Researcher: The target is a glutaredoxin domain-containing protein from unclassified Caudoviricetes.

Target sequence: MIEVYTSPSCPKCAAIKMYLDAQKVNYLEKSVTVEKFMGELVAQNILTVPVVKYGDKICTGFNKKFLDGVIQDVRCNKNN

Starting nanobody, numbered sequentially along the chain: EVQLVESGGGLVQAGGSLRLSCVASGIIVSLRPMAWYRQPPGNERDWVATIIDEYIKYADSVKGRFTVSRDNAKNTLYLQMNSLEPEDTATYYCWDIDLDIWGQGTLVTVSS

Here is the predicted structure of the unmutated complex.
Amino acid sequence: MIEVYTSPSCPKCAAIKMYLDAQKVNYLEKSVTVEKFMGELVAQNILTVPVVKYGDKICTGFNKKFLDGVIQDVRCNKNN
Amino acid sequence: EVQLVESGGGLVQAGGSLRLSCVASGIIVSLRPMAWYRQPPGNERDWVATIIDEYIKYADSVKGRFTVSRDNAKNTLYLQMNSLEPEDTATYYCWDIDLDIWGQGTLVTVSS
């Protein structure tokens, strides 16, 4: 499951969600307004959003090449 | 070197139309995740529209009135703005999302 850490009023977060929605790929949104999800990022010394996580793969910010890679991985696993 | 230059802003009466241009150098606009944002006077930047590949999404406040398009021959991103309202008054910016590069903006003033 793709996980996206977000905050309110975050342009790059909105762009990631828009793109994943357009690609019809499921993801779990983890808003850092929820203390648990903020704590998960802080535990990894990550102090910025957005963060996209899929298994061992993680990226901060908007990165289309990274997003396309995890989308492909999700689609391969879904078919397998 | 990548540059984005917006133009086409100006003064227009409510109900009028404008087309904004974002001319790019150093990138190919049709291949880039791009967005339009606007900053009303004294306020933060607000999202207007996003285009990634063939997918386009608009803010609810502009849906049906604004249209994003591209001209590959001119390497230009457009924002067609119709049925303009005074609340559309803002400086409009284009944004390369992936590179995190903004243009300098073009001012649109809509009078009643």
């Amino acid at each position: 499951m793709i996980e996206v850490y977000t905050s309110p009023s975050c342009p790059k977060c909105a762009a990631i969600k828009m793109y994943l929605d357009a690609q019809k790929v499921n993801y779990l949104e983890k808003s850092v307004t929820v203390e648990k999800f903020m704590g998960e990022l802080v535990a990894q010394n990550i102090l910025t959003v957005p963060v996209v996580k899929y298994g061992d793969k993680i990226c901060t910010g908007f990165n289309k090449k990274f997003l396309d890679g995890v989308i492909q991985d999700v689609r391969c696993n879904k078919n397998n | 070197e990548v540059q984005l230059v917006e133009s086409g802003g100006g003064l227009v009466q409510a109900g009028g139309s404008l087309r904004l241009s974002c001319v790019a150098s150093g990138i190919i606009v049709s291949l880039r995740p791009m967005a339009w944002y606007r900053q009303p006077p004294g306020n933060e930047r607000d999202w207007v529209a996003t285009i990634i590949d063939e997918y386009i999404k608009y803010a609810d406040s502009v849906k049906g009135r604004f249209t994003v398009s591209r001209d590959n021959a001119k390497n230009t991103l457009y924002l067609q703005m119709n049925s303009l309202e005074p609340e559309d008054t803002a400086t409009y910016y284009c944004w390369d999302i992936d590179l995190d590069i903004w243009g300098q903006g073009t001012l649109v003033t809509v009078s009643s």

Modeller: Every structure and effect on binding here is a computed prediction, not a measurement.

Researcher: The binder's D53, in CDR2, forms a salt bridge with the target's K64. Is D to E at position 53 likely to strengthen binding?

Modeller: No, it probably weakens it, so D53 stays. The mutant cannot be placed on the target with confidence. Since glutamate keeps the charge, its extra length may be the problem.

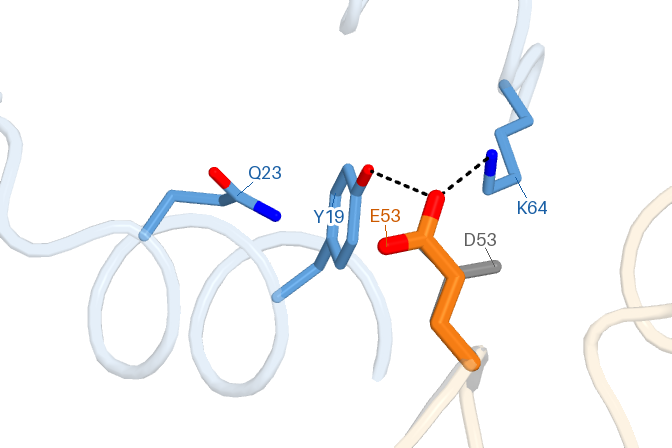
D to E at position 53, with the old side chain gray, the new one orange, and target residues Y19, Q23 and K64 blue. Each close-up shows one of several predicted models, with close polar atoms joined by dashes; a bond that most other predictions lack is treated as absent in the text.

Researcher: In CDR3, D100 lies against the target's K12 and pairs with its charge. How's binding affected by D to Y at position 100?

Modeller: Negatively, in the prediction. Tyrosine still touches K12 but cannot form the salt bridge, which probably accounts for the decline. Contacts also shift elsewhere, with the binder's Y37 leaving the target's P11.

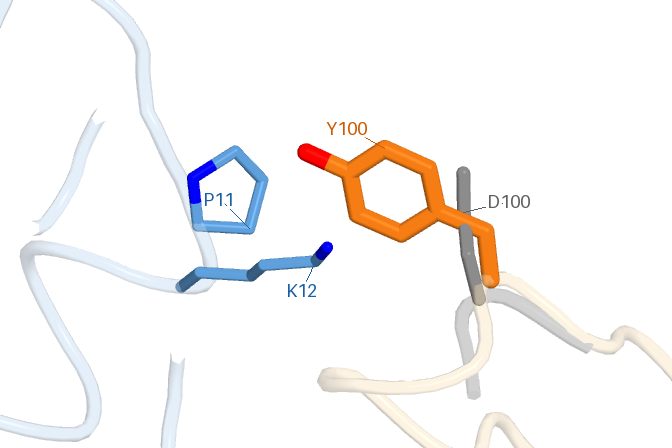
D to Y at position 100 near target P11 and K12, with the old binder overlaid on the new pose.

Researcher: I28, in CDR1, has no lasting contact with the target. What is the expected affinity change for I to D at position 28?

Modeller: An increase, and this mutant becomes the running best. D28 makes no steady contact either, although the binder's Y55 now meets the target's Y19. Any benefit seems indirect, and the contacts don't show how it arises.

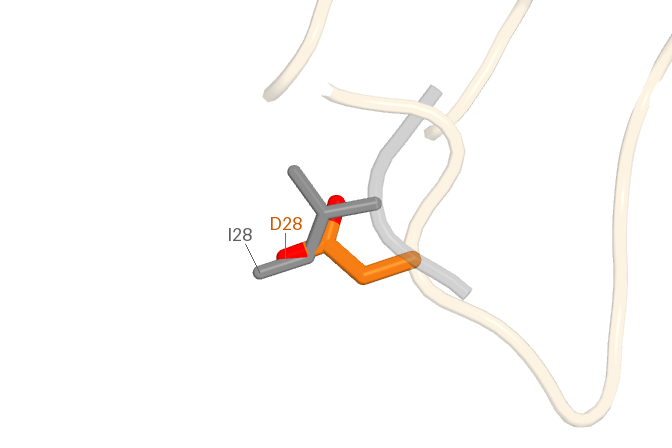
I to D at position 28, with no target residue near enough to draw.

Researcher: I56, in CDR2, only grazes the target's M18. In the model, does I to K at position 56 tighten or loosen the complex?

Modeller: It loosens the modelled complex, so I56 stays. Lysine brushes M18 just as lightly, so the contacts leave this result unexplained.

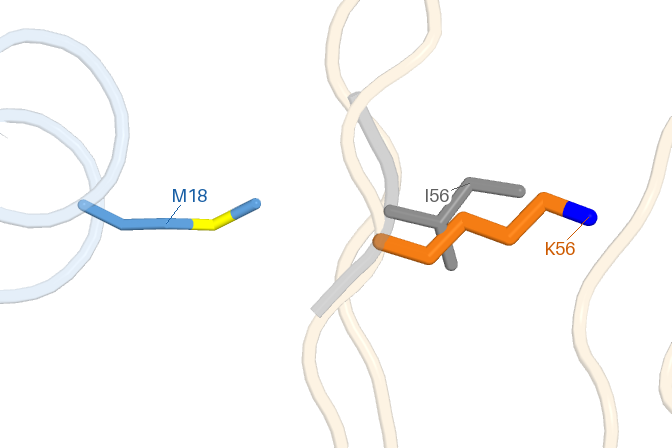
I to K at position 56 beside target M18.

Researcher: P33, in CDR1, rests on the target's F62 and K64. Is P to S at position 33 likely to strengthen binding?

Modeller: Yes, likely, and S33 joins D28 in the running best. Serine keeps the F62 contact and gives up K64, so added contact isn't the explanation. Proline restricts the backbone, and removing it may let the loop settle more comfortably.

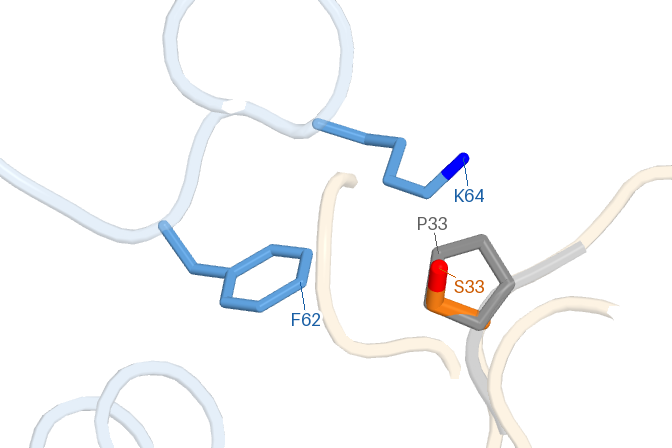
P to S at position 33 with target F62 and K64.

Researcher: In CDR3, D98 sits against the target's F62 and hydrogen-bonds to the backbone of its K64. How's binding affected by D to E at position 98?

Modeller: Positively, by prediction, so E98 is carried forward with D28 and S33. Glutamate preserves those interactions and also reaches the target's N63. Its extra methylene plausibly lets it lie along this target loop while the carboxylate holds the backbone.

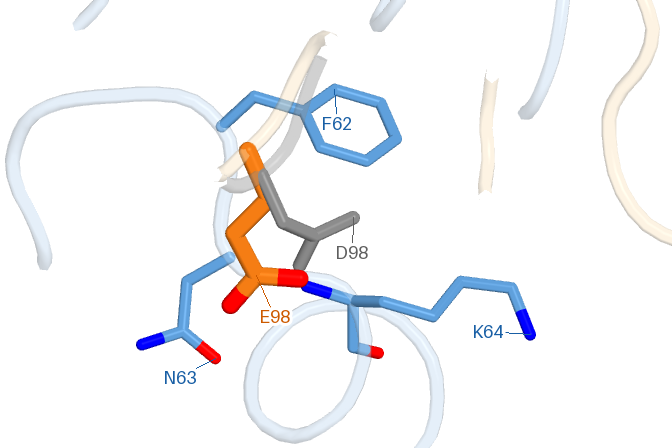
D to E at position 98 with target F62, N63 and K64.

Researcher: Y55, in CDR2, leans on Y19 and A22 in a target helix. What is the expected affinity change for Y to F at position 55?

Modeller: None to speak of, and the running best keeps Y55. Phenylalanine touches the same residues plus the target's Q23. That suggests the ring supplies the packing and the hydroxyl adds little.

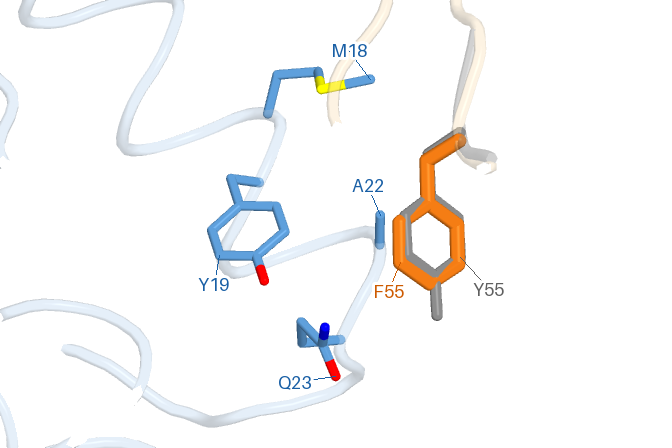
Y to F at position 55 with target M18, Y19, A22 and Q23.

Researcher: In the running best, D53 hydrogen-bonds to the target's Y19 as well as forming the salt bridge with K64. Does D to N at position 53 tighten or loosen the modelled complex?

Modeller: It is predicted to loosen it greatly. Asparagine makes only a hydrogen bond to K64, and the binder's E98 loses its bond to the K64 backbone. Asparagine is about the size of aspartate but neutral, which suggests the charge matters here.

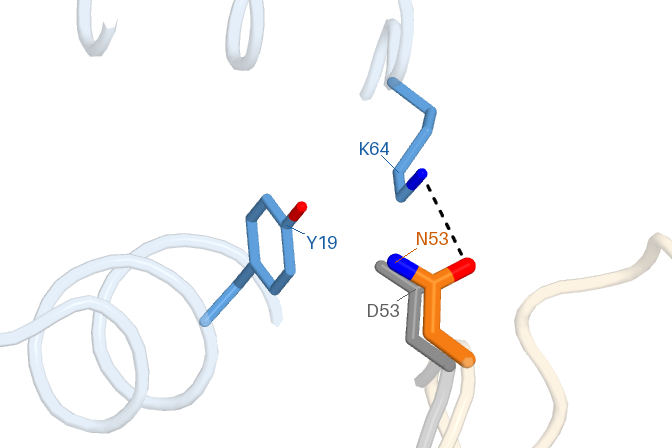
D to N at position 53 with target Y19 and K64.

Researcher: The binder's E98 lies along the target's F62 and N63 and bonds to the K64 backbone. Is E to T at position 98 likely to strengthen binding?

Modeller: No, it probably weakens it severely. Threonine is left just skimming F62. Short, branched and uncharged, it seems unable to span the loop and reach the K64 backbone.

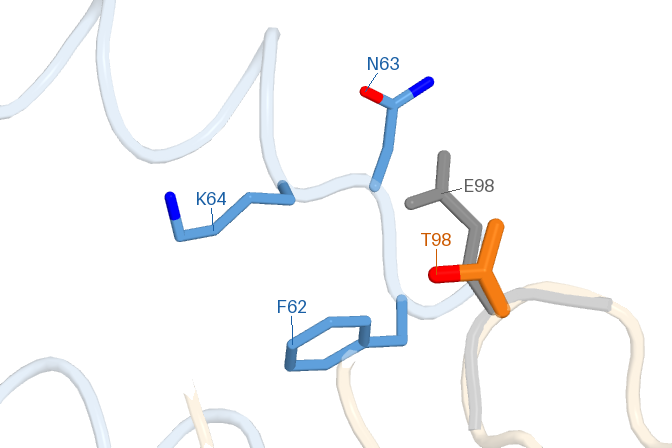
E to T at position 98 with target F62, N63 and K64.

Researcher: How's binding affected by D to L at position 53, replacing the binder's polar partner for the target's Y19 and K64?

Modeller: Very negatively, the model predicts. Leucine touches K64 but offers neither a salt bridge nor a hydrogen bond. The binder's Y55 also leaves Y19, while its E98 loses the target's N63 and the backbone bond. Aspartate may therefore help hold the neighbouring contacts in place.

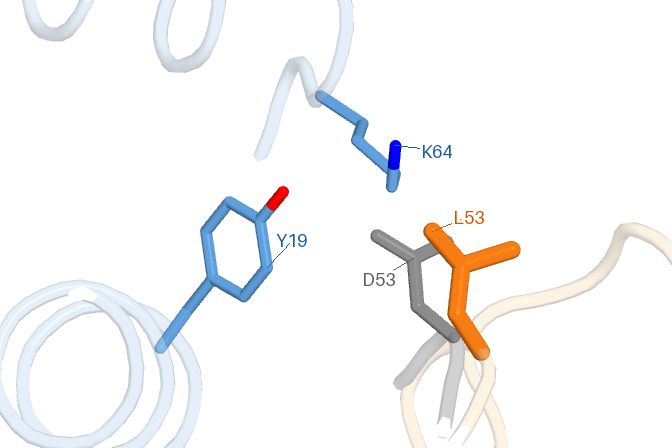
D to L at position 53 with target Y19 and K64.

Researcher: Back to the binder's E98, which follows the target from F62 to K64. What is the expected affinity change for E to W at position 98?

Modeller: A large decrease. No reliable arrangement of the complex emerges, so there are no new contacts to interpret. Losing the carboxylate is a plausible cause, and the bulky indole may also be hard to accommodate.

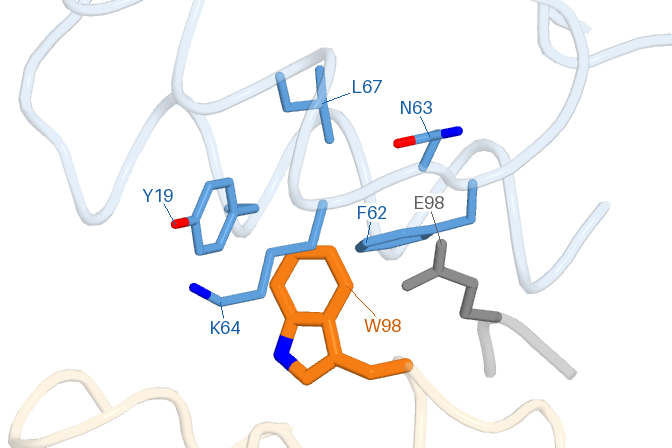
E to W at position 98 with target Y19, F62, N63, K64 and L67.

Researcher: The binder's D100 still rests against the target's K12 in a salt bridge. In the model, does D to E at position 100 tighten or loosen the complex?

Modeller: It loosens the computed complex. Glutamate retains both the packing and the salt bridge, so the contacts give no reason. Perhaps the shorter aspartate makes the same pairing with less flexibility to give up.

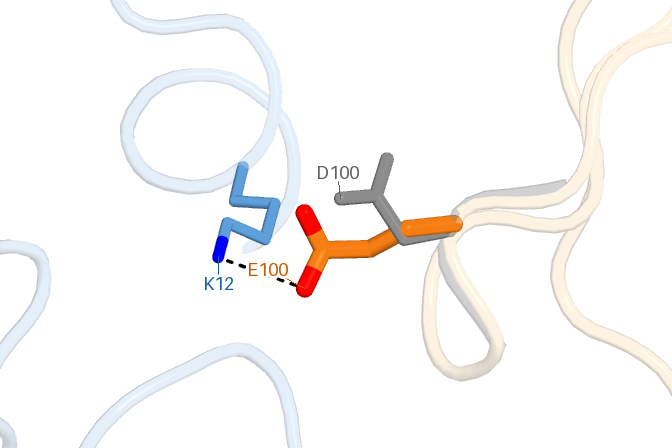
D to E at position 100 beside target K12.

Researcher: W95, in CDR3, covers the target's P11 and K12. Is W to E at position 95 likely to strengthen binding?

Modeller: No, it probably weakens it. Glutamate finds no stable contact despite the nearby lysine, though the binder's I52 picks up the target's A15. This spot appears to favor a broad ring against the proline and the lysine's carbon chain over another negative charge.

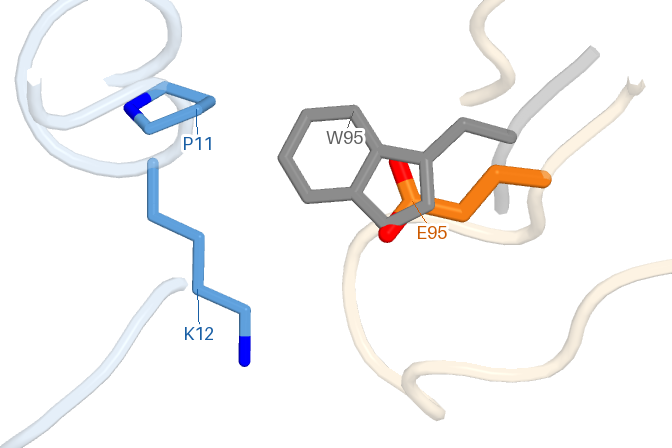
W to E at position 95 with target P11 and K12.

Researcher: I52, in CDR2, nestles among the target's M18, Y19, F62 and K64. How's binding affected by I to M at position 52?

Modeller: Negatively, as modelled. Methionine keeps Y19 and F62 and gains A15, but loses M18 and K64. The binder's W47 and W102 gain contacts, while its S33 leaves F62 and its D53 and Y55 let go of Y19. Compact, branched isoleucine probably seats these neighbours better than a long, flexible chain does.

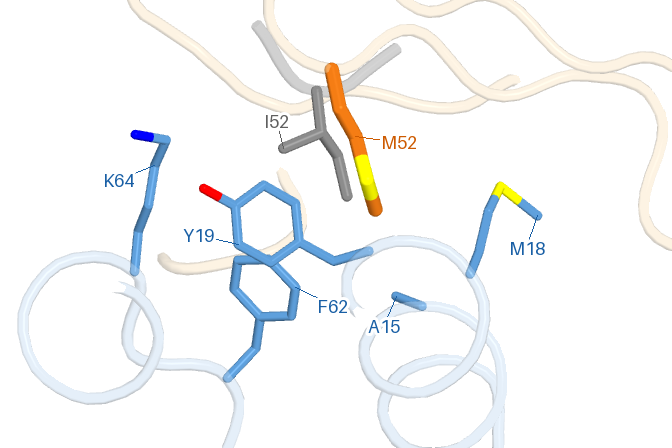
I to M at position 52 with target A15, M18, Y19, F62 and K64.

Researcher: What is the expected affinity change for W to R at position 95, replacing the binder's ring over the target's P11 and K12?

Modeller: A large decrease. Arginine holds no steady contact, and the binder sits differently on the target. Beyond the loss of ring packing, a positive charge near K12 may be repelled.

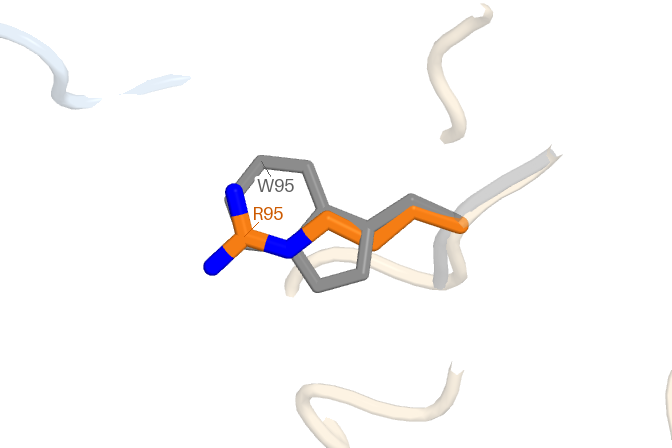
W to R at position 95, with the old binder overlaid on the new pose and no target residue near enough to draw.

Researcher: With the binder's E98 against the target's F62, N63 and K64 backbone, does E to S at position 98 tighten or loosen the modelled complex?

Modeller: The model has it loosening. Serine trades those contacts for a hydrogen bond to the F62 backbone. That may be partial compensation, which would explain a milder decline than with threonine.

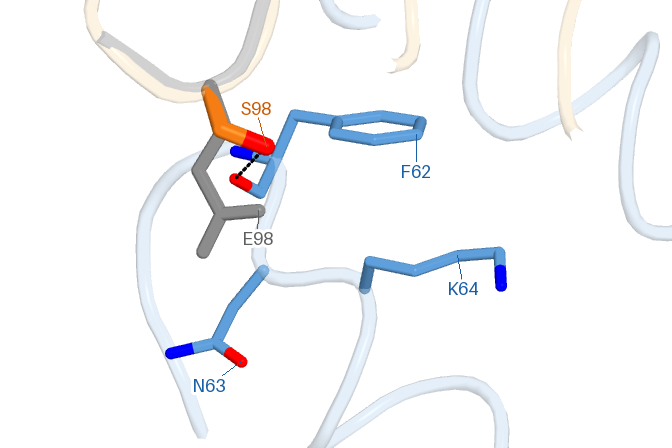
E to S at position 98 with target F62, N63 and K64.

Researcher: Starting from that same glutamate on the target's F62 to K64 stretch, is E to Y at position 98 likely to strengthen binding?

Modeller: No, it probably weakens it a great deal. Tyrosine still lies on F62 and N63, but the K64 backbone bond is gone. The binder's D53 gains packing against K64 yet loses its hydrogen bond to the target's Y19. Covering the loop apparently cannot replace these polar links.

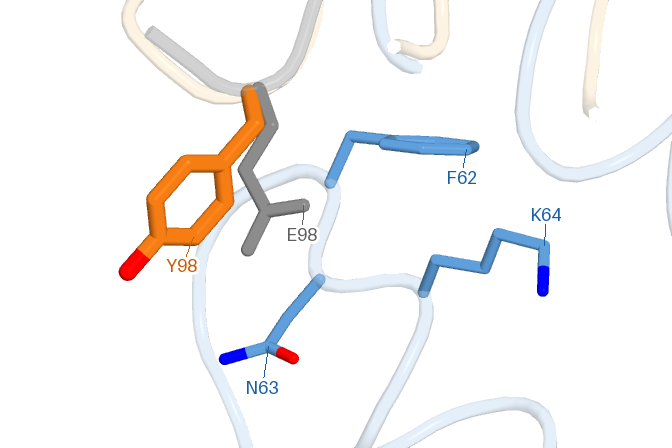
E to Y at position 98 with target F62, N63 and K64.

Researcher: How's binding affected by W to Q at position 95, where the binder's tryptophan meets the target's P11 and K12?

Modeller: Negatively, according to the prediction. Glutamine makes no lasting contact, and the binder's D100 loses its salt bridge with K12. Acidic, basic and neutral replacements all fall short here, which points to the missing ring as the shared cause.

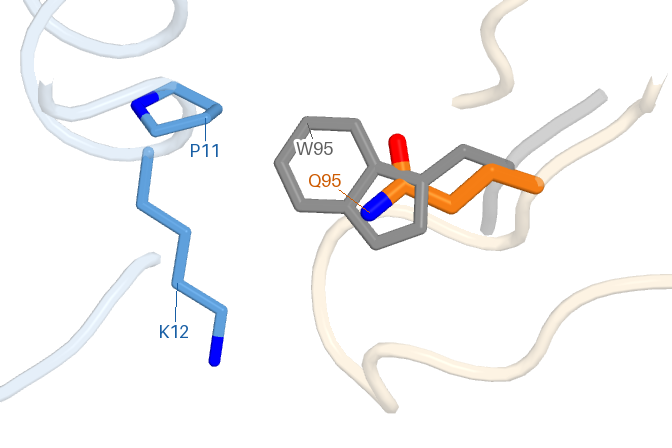
W to Q at position 95 with target P11 and K12.

Researcher: Which design is best overall?

Modeller: The one carrying I to D at position 28, P to S at position 33 and D to E at position 98. It is predicted to bind far better than the start, and its interface is modelled with confidence.

Final sequence: EVQLVESGGGLVQAGGSLRLSCVASGIDVSLRSMAWYRQPPGNERDWVATIIDEYIKYADSVKGRFTVSRDNAKNTLYLQMNSLEPEDTATYYCWDIELDIWGQGTLVTVSS

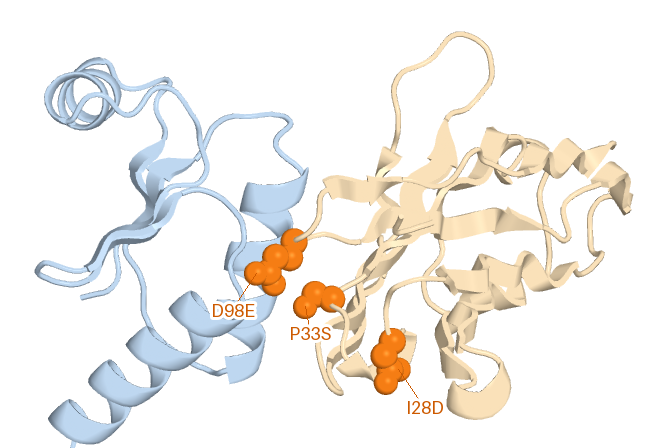
The whole final complex, with the target pale blue, the binder pale orange and side chains that differ from the start as orange spheres.

Researcher: What does this target want from a binder?

Modeller: The predictions favor acidic side chains of particular lengths. Aspartate suits binder position 53, facing the target's Y19 and K64, and position 100, facing its K12. Glutamate suits position 98, where it runs along the target's F62 and N63 to the K64 backbone.

They also favor well-fitted nonpolar packing: tryptophan at 95 over the target's P11 and K12, isoleucine at 52 among its M18, Y19, F62 and K64, and tyrosine or phenylalanine at 55 against its Y19 and A22. The binder's Y37, T50, K57 and I97 complete the interface but are untested. Aspartate at 28 and serine at 33 are preferred, probably for indirect reasons.

The predictions argue against removing the charge at 53, 98 or 100, lengthening the aspartates at 53 and 100, putting methionine at 52 or lysine at 56, and replacing the ring at 95 with a flexible polar chain.